Substitutions in a minibinder against ribosomal protein eL18

The target was large ribosomal subunit protein eL18 from the TACK group.

Target sequence: MPRKKITKTNPLLIEIAEKLSGRRKAGLWRKVRERILKPRRKRAEVNLWKLNKLTQPKETVVVPGVVLGHGTLDHPITVAALKFTRKARDKIMKSGGEALEILELYDRNPKGSNVKIIV

Starting binder sequence: HFDRELYEIIYEFFMNEYKAMMKEGYSLDEFFRLVEYHENFWRERGKMRYVRVIRRLYKELKKELPKLQ

Predicted starting complex, target first:
Amino acid sequence: MPRKKITKTNPLLIEIAEKLSGRRKAGLWRKVRERILKPRRKRAEVNLWKLNKLTQPKETVVVPGVVLGHGTLDHPITVAALKFTRKARDKIMKSGGEALEILELYDRNPKGSNVKIIV
Amino acid sequence: HFDRELYEIIYEFFMNEYKAMMKEGYSLDEFFRLVEYHENFWRERGKMRYVRVIRRLYKELKKELPKLQ
Repeated sequence: MPRKKITKTNPLLIEIAEKLSGRRKAGLWRKVRERILKPRRKRAEVNLWKLNKLTQPKETVVVPGVVLGHGTLDHPITVAALKFTRKARDKIMKSGGEALEILELYDRNPKGSNVKIIV
Repeated sequence: HFDRELYEIIYEFFMNEYKAMMKEGYSLDEFFRLVEYHENFWRERGKMRYVRVIRRLYKELKKELPKLQ
């Protein structure tokens, strides 16, 4: 019987979770930390069509998981995620937005003001 | 000195993985291979603070998890 791959979890998540840890972290970042510590199957996988539907121009969002490139994005947004497919990153940039690492957004906005979590 | 905060983060991470793996029918040995993979990942990067915490957690879980089986 073939076995499922044992190495599917990303060790870098531990480092991200550590940097987001602390009892004084803003509620947004505590929720982000909680979600990225979930098993891989329970982490977010969000396509561009969903980001397009749930955002307005120039909004900032965090996806505690992977952003996938399916669908259209027709306005600029700032998106932070654990990973972007190449297609997703390209479409975000072409729409005038930004694709960030989660800790890049944290460094810019440690209070998490005006940031949405999309899952 | 003991890095309690890092230990708690790593413990939470692996216990979530343990619970999910047991639900999916993985063996306890397969779970510990995952822990060893993470230890080696950080060792290869020279992150010995992470390595020391993971090794401590490994020893503690090796004693405790078989009691739950």

All structures and outcomes here were computed, and none was checked by experiment.

Mutant 1. E17K was predicted to make the binder less potent than the starting design, the first incumbent. In binder helix 1, E17 had sat loosely near target T9, P39, R40 and R43, whereas the mutant could not be placed reliably. Lysine may have been repelled by the arginines.

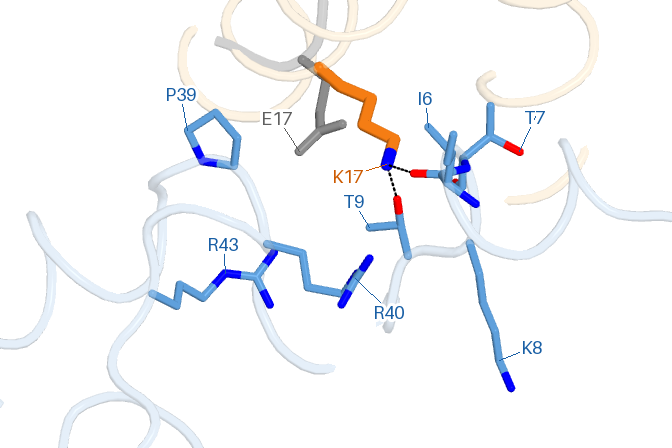
E17K near target P39, R40 and R43, with the old side chain gray, the new one orange and target residues blue. Only one of the repeated predictions is pictured each time, with dashes for its possible hydrogen bonds; the description keeps to bonds found in a majority of the models.

Mutant 2. The binder bearing L34Y and F41Y underperformed the incumbent in the prediction. In helix 2, L34 had rested against target I6, and F41 against target P11 and L12. No dependable binding mode emerged. Extra bulk or hydroxyls may have disturbed these nonpolar contacts, but neither substitution was isolated.

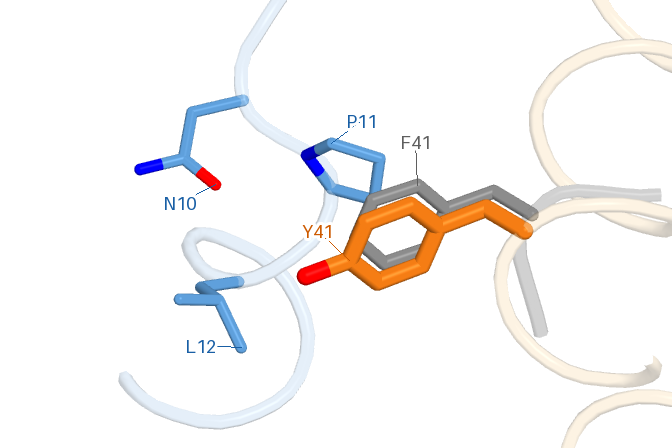
F41Y beside target N10, P11 and L12.

Mutant 3. K23E with F31L had a strongly favorable predicted effect on binding, and the mutant became the incumbent. K23, in helix 1, had made no lasting target contact, while E23 formed a salt bridge with target R41. Position 31, in helix 2, stayed off the interface. Offering an acid to a basic patch was a plausible explanation, although F31L could have helped through the binder's fold.

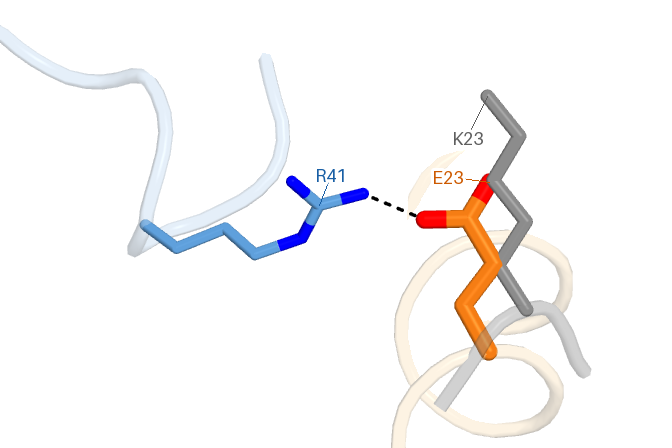
K23E beside target R41.

Mutant 4. L6Y with M21V was likely very detrimental to binding relative to the incumbent. Both positions lay in helix 1, where L6 had touched target E18 and M21 had touched target I6. The mutant's placement was uncertain. Tyrosine may have crowded one site, or the shorter valine may have left a gap at the other.

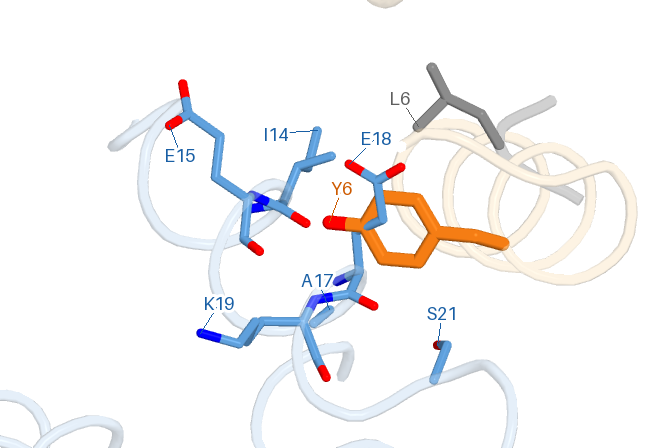
L6Y overlaid on the incumbent's pose, near target E15, A17 and E18.

Mutant 5. My read on H38Y was a probable loss in predicted affinity. In helix 2, H38 had lain against target T9 and P11. Tyrosine kept P11 but traded T9 for I14, suggesting that the smaller histidine ring fitted this spot better.

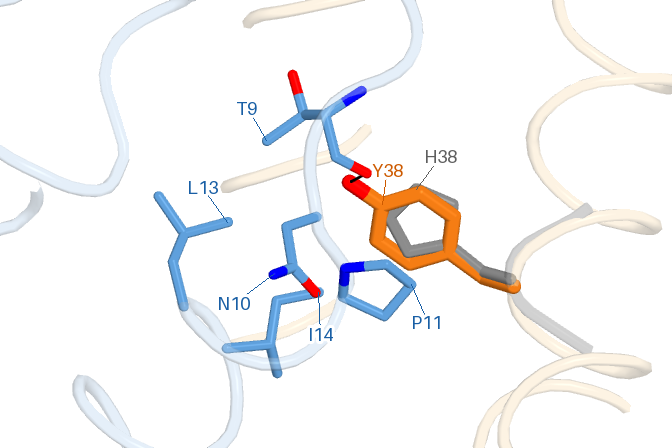
H38Y near target T9, P11 and I14.

Mutant 6. F13H was expected to leave the binder less potent than the incumbent. From helix 1, F13 had contacted target T9, I14 and L37. Histidine touched target N10 and I14 but let go of T9 and L37, and binder H38 also lost T9. A smaller, more polar ring probably covered this largely hydrophobic surface less well.

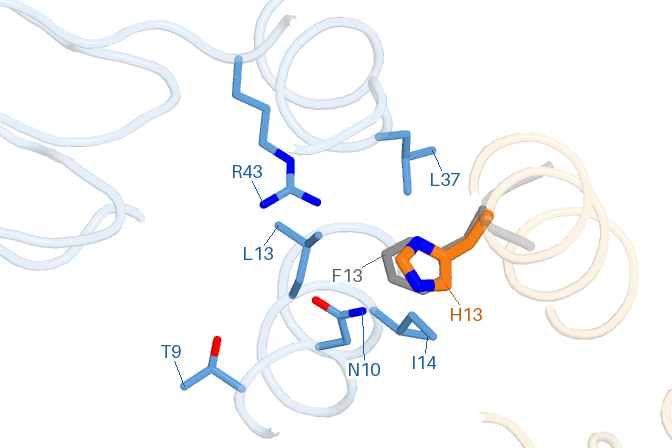
F13H among target T9, N10, I14 and L37.

Mutant 7. The binder carrying F13Y and A20D outperformed the incumbent in the model and replaced it. Y13 kept the phenylalanine's contacts, reached target L13 and hydrogen-bonded to target T9. Further along helix 1, A20 had touched only target P39; D20 retained it and added salt bridges to target R41 and K42. Both substitutions looked chemically suitable, and their contributions could not be separated.

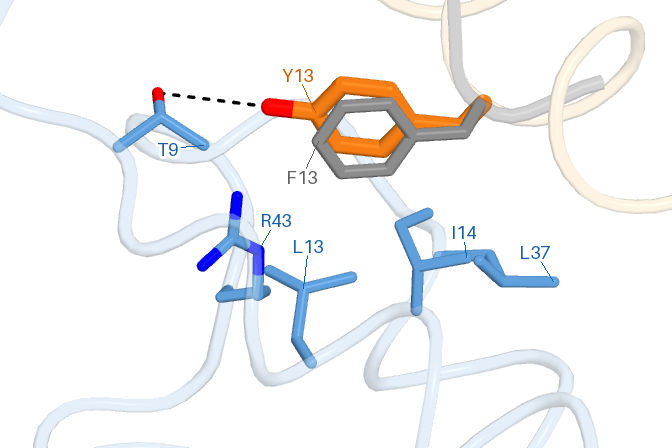
F13Y among target T9, L13, I14 and L37.

Mutant 8. The computed effect of E12D with H38E was strongly unfavorable for binding. In helix 1, E12 had paired with target R33 and leaned on target L37, and the shorter aspartate held neither. E38 gained a hydrogen bond to target T9 but gave up the histidine's contact with target P11. Binder Y13 also lost T9 and L37. Shorter reach and a charge beside a nonpolar patch were both possible causes.

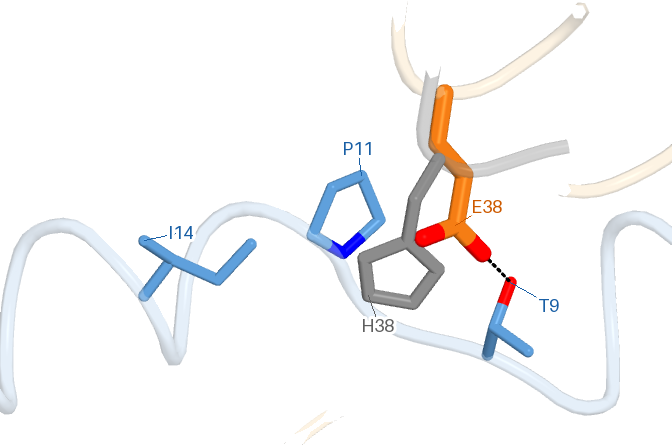
H38E near target T9, P11 and I14.

Mutant 9. I9L, D20L and Y37W together were likely detrimental to binding. In helix 1, L9 kept the isoleucine's contacts with target A17 and E18 and added target L37. In helix 2, W37 touched target P11 as tyrosine had. L20 lay against target R40 and R41 but could not form the aspartate's salt bridges. That lost charge pairing may have mattered, as may the loss of binder Y13's hydrogen bond to target T9.

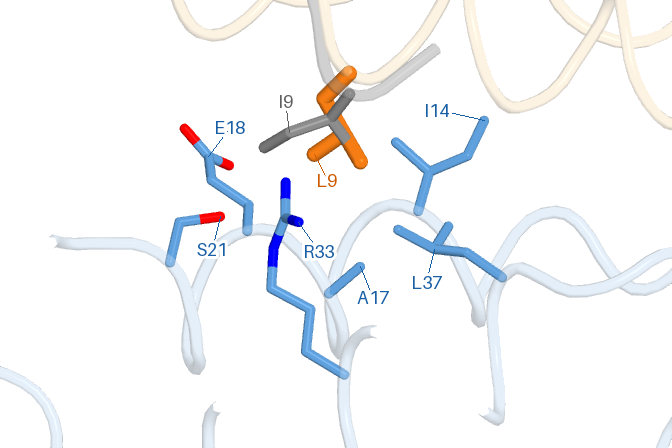
I9L near target A17, E18 and L37.

Mutant 10. I read E17H as a probable gain in predicted affinity, and it was carried forward. E17 had by then contacted target P39, hydrogen-bonded to the backbone of target R40 and paired with target R43. Histidine kept only P39. Elsewhere, binder I9 reached target L37, and binder L34 and H38 engaged target T9. The local contacts did not explain the gain, though the mostly neutral ring may have let the helices settle better.

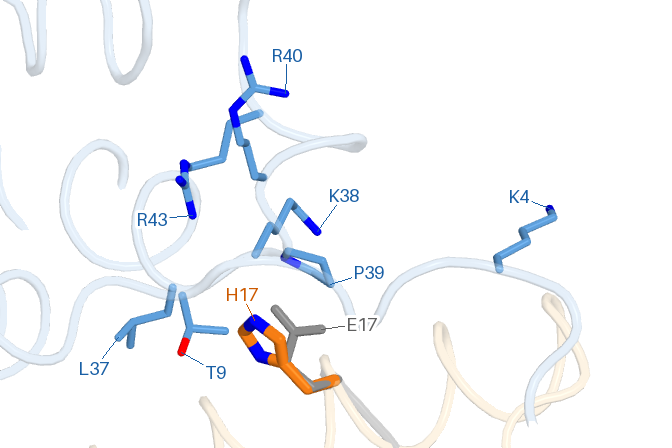
E17H near target T9, P39, R40 and R43.

Mutant 11. D20Y, E30W and Y50I were predicted to render the binder much less potent than the incumbent. Y20 touched target P39 and K42 without the aspartate's salt bridges. In helix 2, E30 had only grazed target I6, while W30 contacted I6 and hydrogen-bonded to the backbone of target P2. In helix 3, Y50 had covered target I14 and hydrogen-bonded to target E18, whereas I50 merely brushed target E15. The losses at positions 20 and 50 apparently outweighed anything tryptophan added.

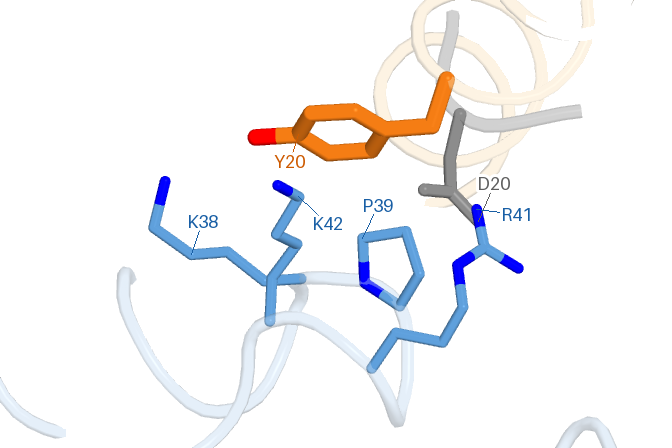
D20Y near target P39, R41 and K42.

Mutant 12. The binder bearing Y18I, Y26A and E44Q did better than the incumbent in the prediction and took its place. Position 18 in helix 1 and position 44 in helix 2 had no stable target contact before or after. In the loop between those helices, alanine gave up Y26's contact with target I6. Binder Y37 picked up I6, and binder H17 reached target T9. Removing bulk may have allowed a better fit, but the contacts singled out no substitution.

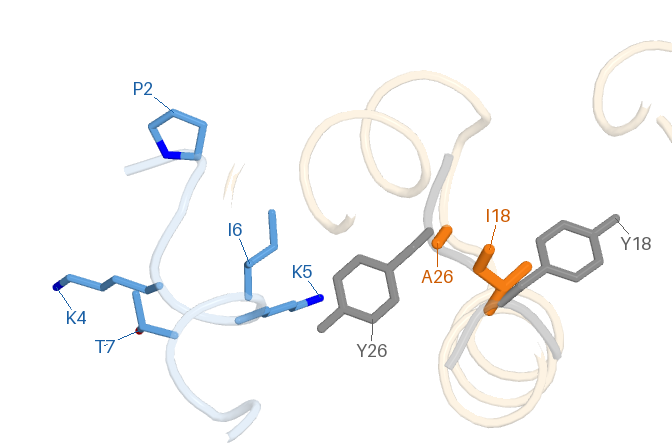
Y26A and Y18I, with target residues including K4, I6 and T7.

Mutant 13. E30V had a roughly neutral computed effect on binding and was not kept. Glutamate had hardly reached target I6, while valine contacted both P2 and I6, and binder L34 also gained I6. Extra nonpolar contact near the target's N-terminus seemed to be worth little.

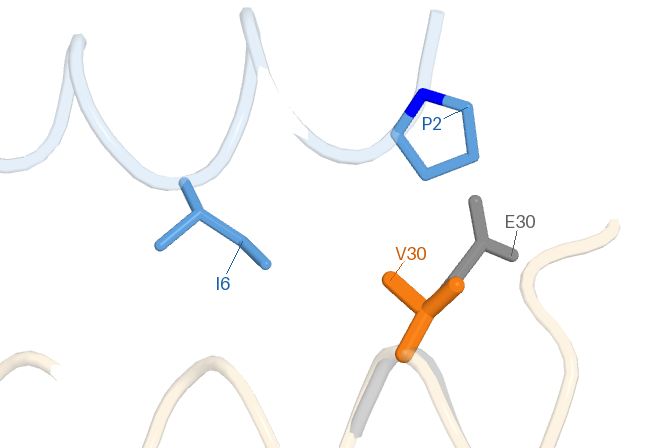
E30V beside target P2 and I6.

Mutant 14. H38F, F41Y and W42F, all in helix 2, were likely very detrimental to binding. F38 kept the histidine's contacts with target T9 and P11 and added N10 and I14. Y41 stayed on target P11 and L12. F42 kept the tryptophan's contacts with target P11 and E15 but exchanged L12 for I14, and binder E23 lost its salt bridge to target K42. These modest shifts did not account for so large a drop.

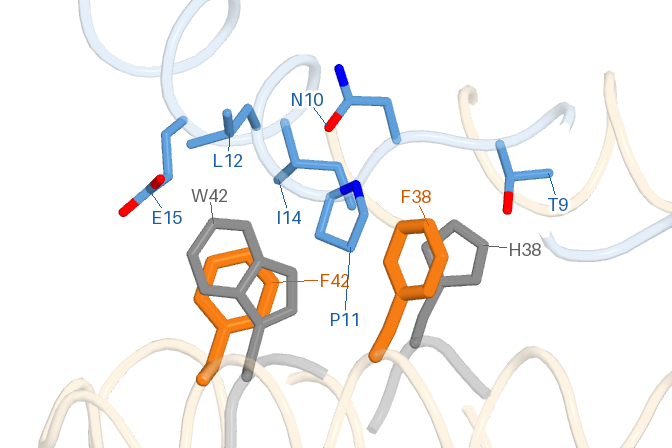
W42F and H38F around target T9, P11, L12, I14 and E15.

Mutant 15. My reading of I9Q with R45I was a large loss in predicted affinity. I9 had nestled against target A17, E18 and L37, while R45, in helix 2, had only skimmed target L12. The model found no convincing arrangement for the complex. A polar amide in place of the well-packed isoleucine was the likelier cause, though it was not tested alone.

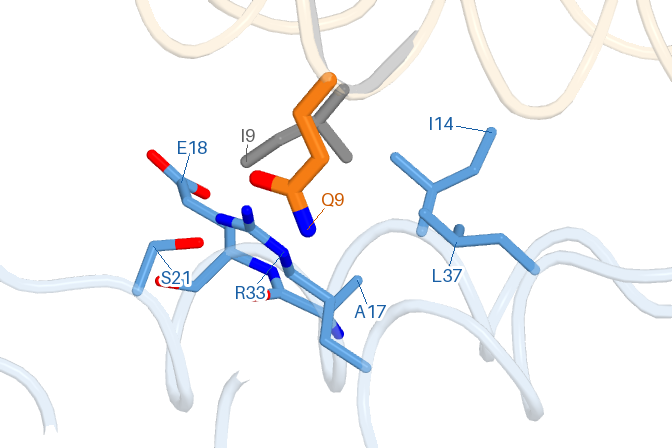
I9Q overlaid on the incumbent's pose, near target A17, E18 and L37.

Mutant 16. F41R was expected to make the binder far less potent than the incumbent. Phenylalanine had covered target P11 and L12, and with arginine the binder could not be positioned reliably. A flexible, charged side chain was presumably a poor match for that hydrophobic patch.

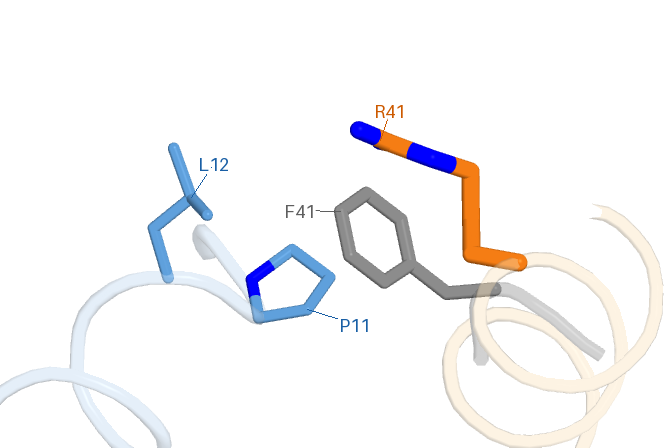
F41R beside target P11 and L12.

Mutant 17. The binder with F14L fell far short of the incumbent in the model. Neither residue at this helix 1 position made sustained contact with the target. Binder I9 lost target L37, although polar contacts appeared elsewhere, including binder E12 with target R33. The contacts left the drop unexplained; F14 may have supported the binder's own core.

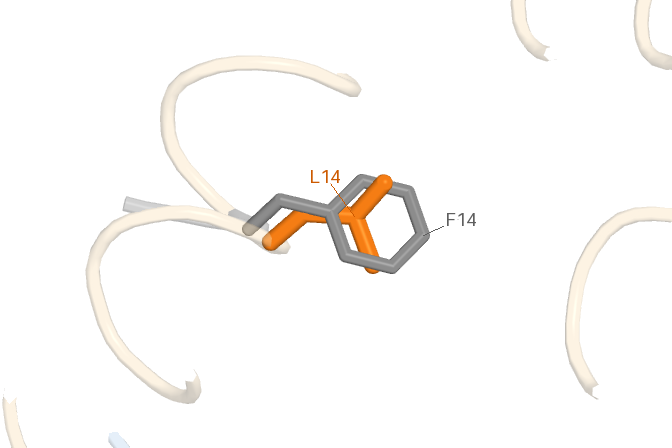
F14L, with no target residue close enough to be drawn.

Mutant 18. The predicted effect of Y13I was strongly unfavorable for binding. Isoleucine kept the tyrosine's contacts with target I14 and L37 and added L13. However, binder L6, I9 and H17 lost target E18, L37 and P39, respectively. Taken with F13H, this suggested that helix 1 needed a large aromatic ring here to sit properly.

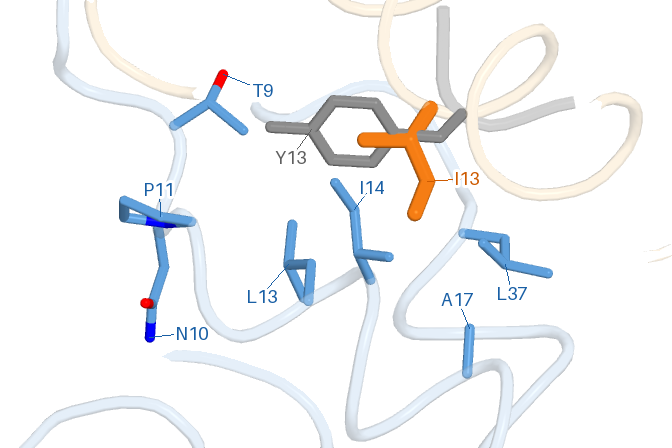
Y13I among target L13, I14 and L37.

Mutant 19. H38M was likely very detrimental to binding relative to the incumbent. Histidine had fitted against target T9 and P11, while methionine only grazed P11 and I14. Binder Y37 lost target I6, and binder W42 lost target L12. Since every mutant replacing H38 had fared worse, its compact polar ring appeared particularly suited to this site.

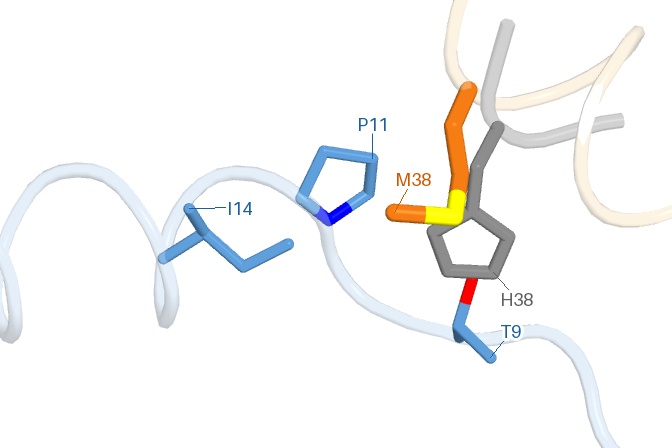
H38M near target T9, P11 and I14.

The best design overall was mutant 12, carrying F13Y, E17H, Y18I, A20D, K23E, Y26A, F31L and E44Q. It was predicted to bind far better than the start, with a confidently modelled interface.

Final binder sequence: HFDRELYEIIYEYFMNHIKDMMEEGASLDELFRLVEYHENFWRQRGKMRYVRVIRRLYKELKKELPKLQ

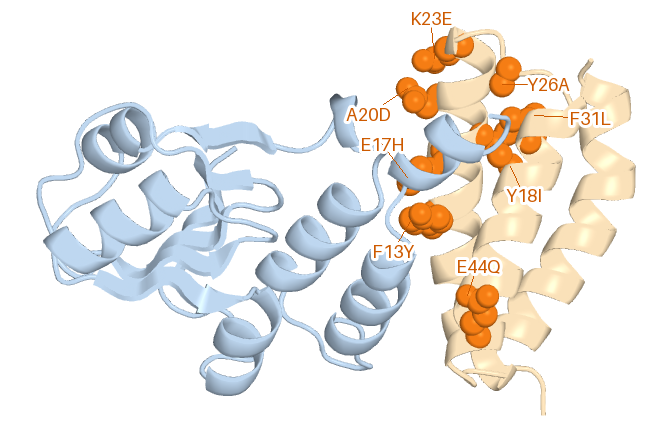
The final complex, with the target pale blue, the binder pale orange and side chains differing from the start as orange spheres.

The predictions favored a hydrophobic center with charge pairing at its edges. On binder helix 1, they favored an aliphatic residue at position 9 and a large aromatic at 13, together covering target I14, A17 and L37. Histidine was preferred at 17, beside target P39, and the best design offered the acids D20, E23 and E24 to the basic patch at target R41 and K42. On helix 2, the predictions favored keeping H38, F41 and W42 around target T9, P11 and L12. Binder K47, R49 and Y50 complemented target E15 and E18, although none was tested alone.

The substitutions to avoid, by these predictions, were lysine at binder position 17, histidine or isoleucine at 13, replacements of H38, arginine at 41 and leucine at 14, even though that position lay off the interface. Combinations that removed the acid at 20 or put a polar residue at 9 were also disfavored, while extra contact with the target's N-terminus brought no clear predicted benefit.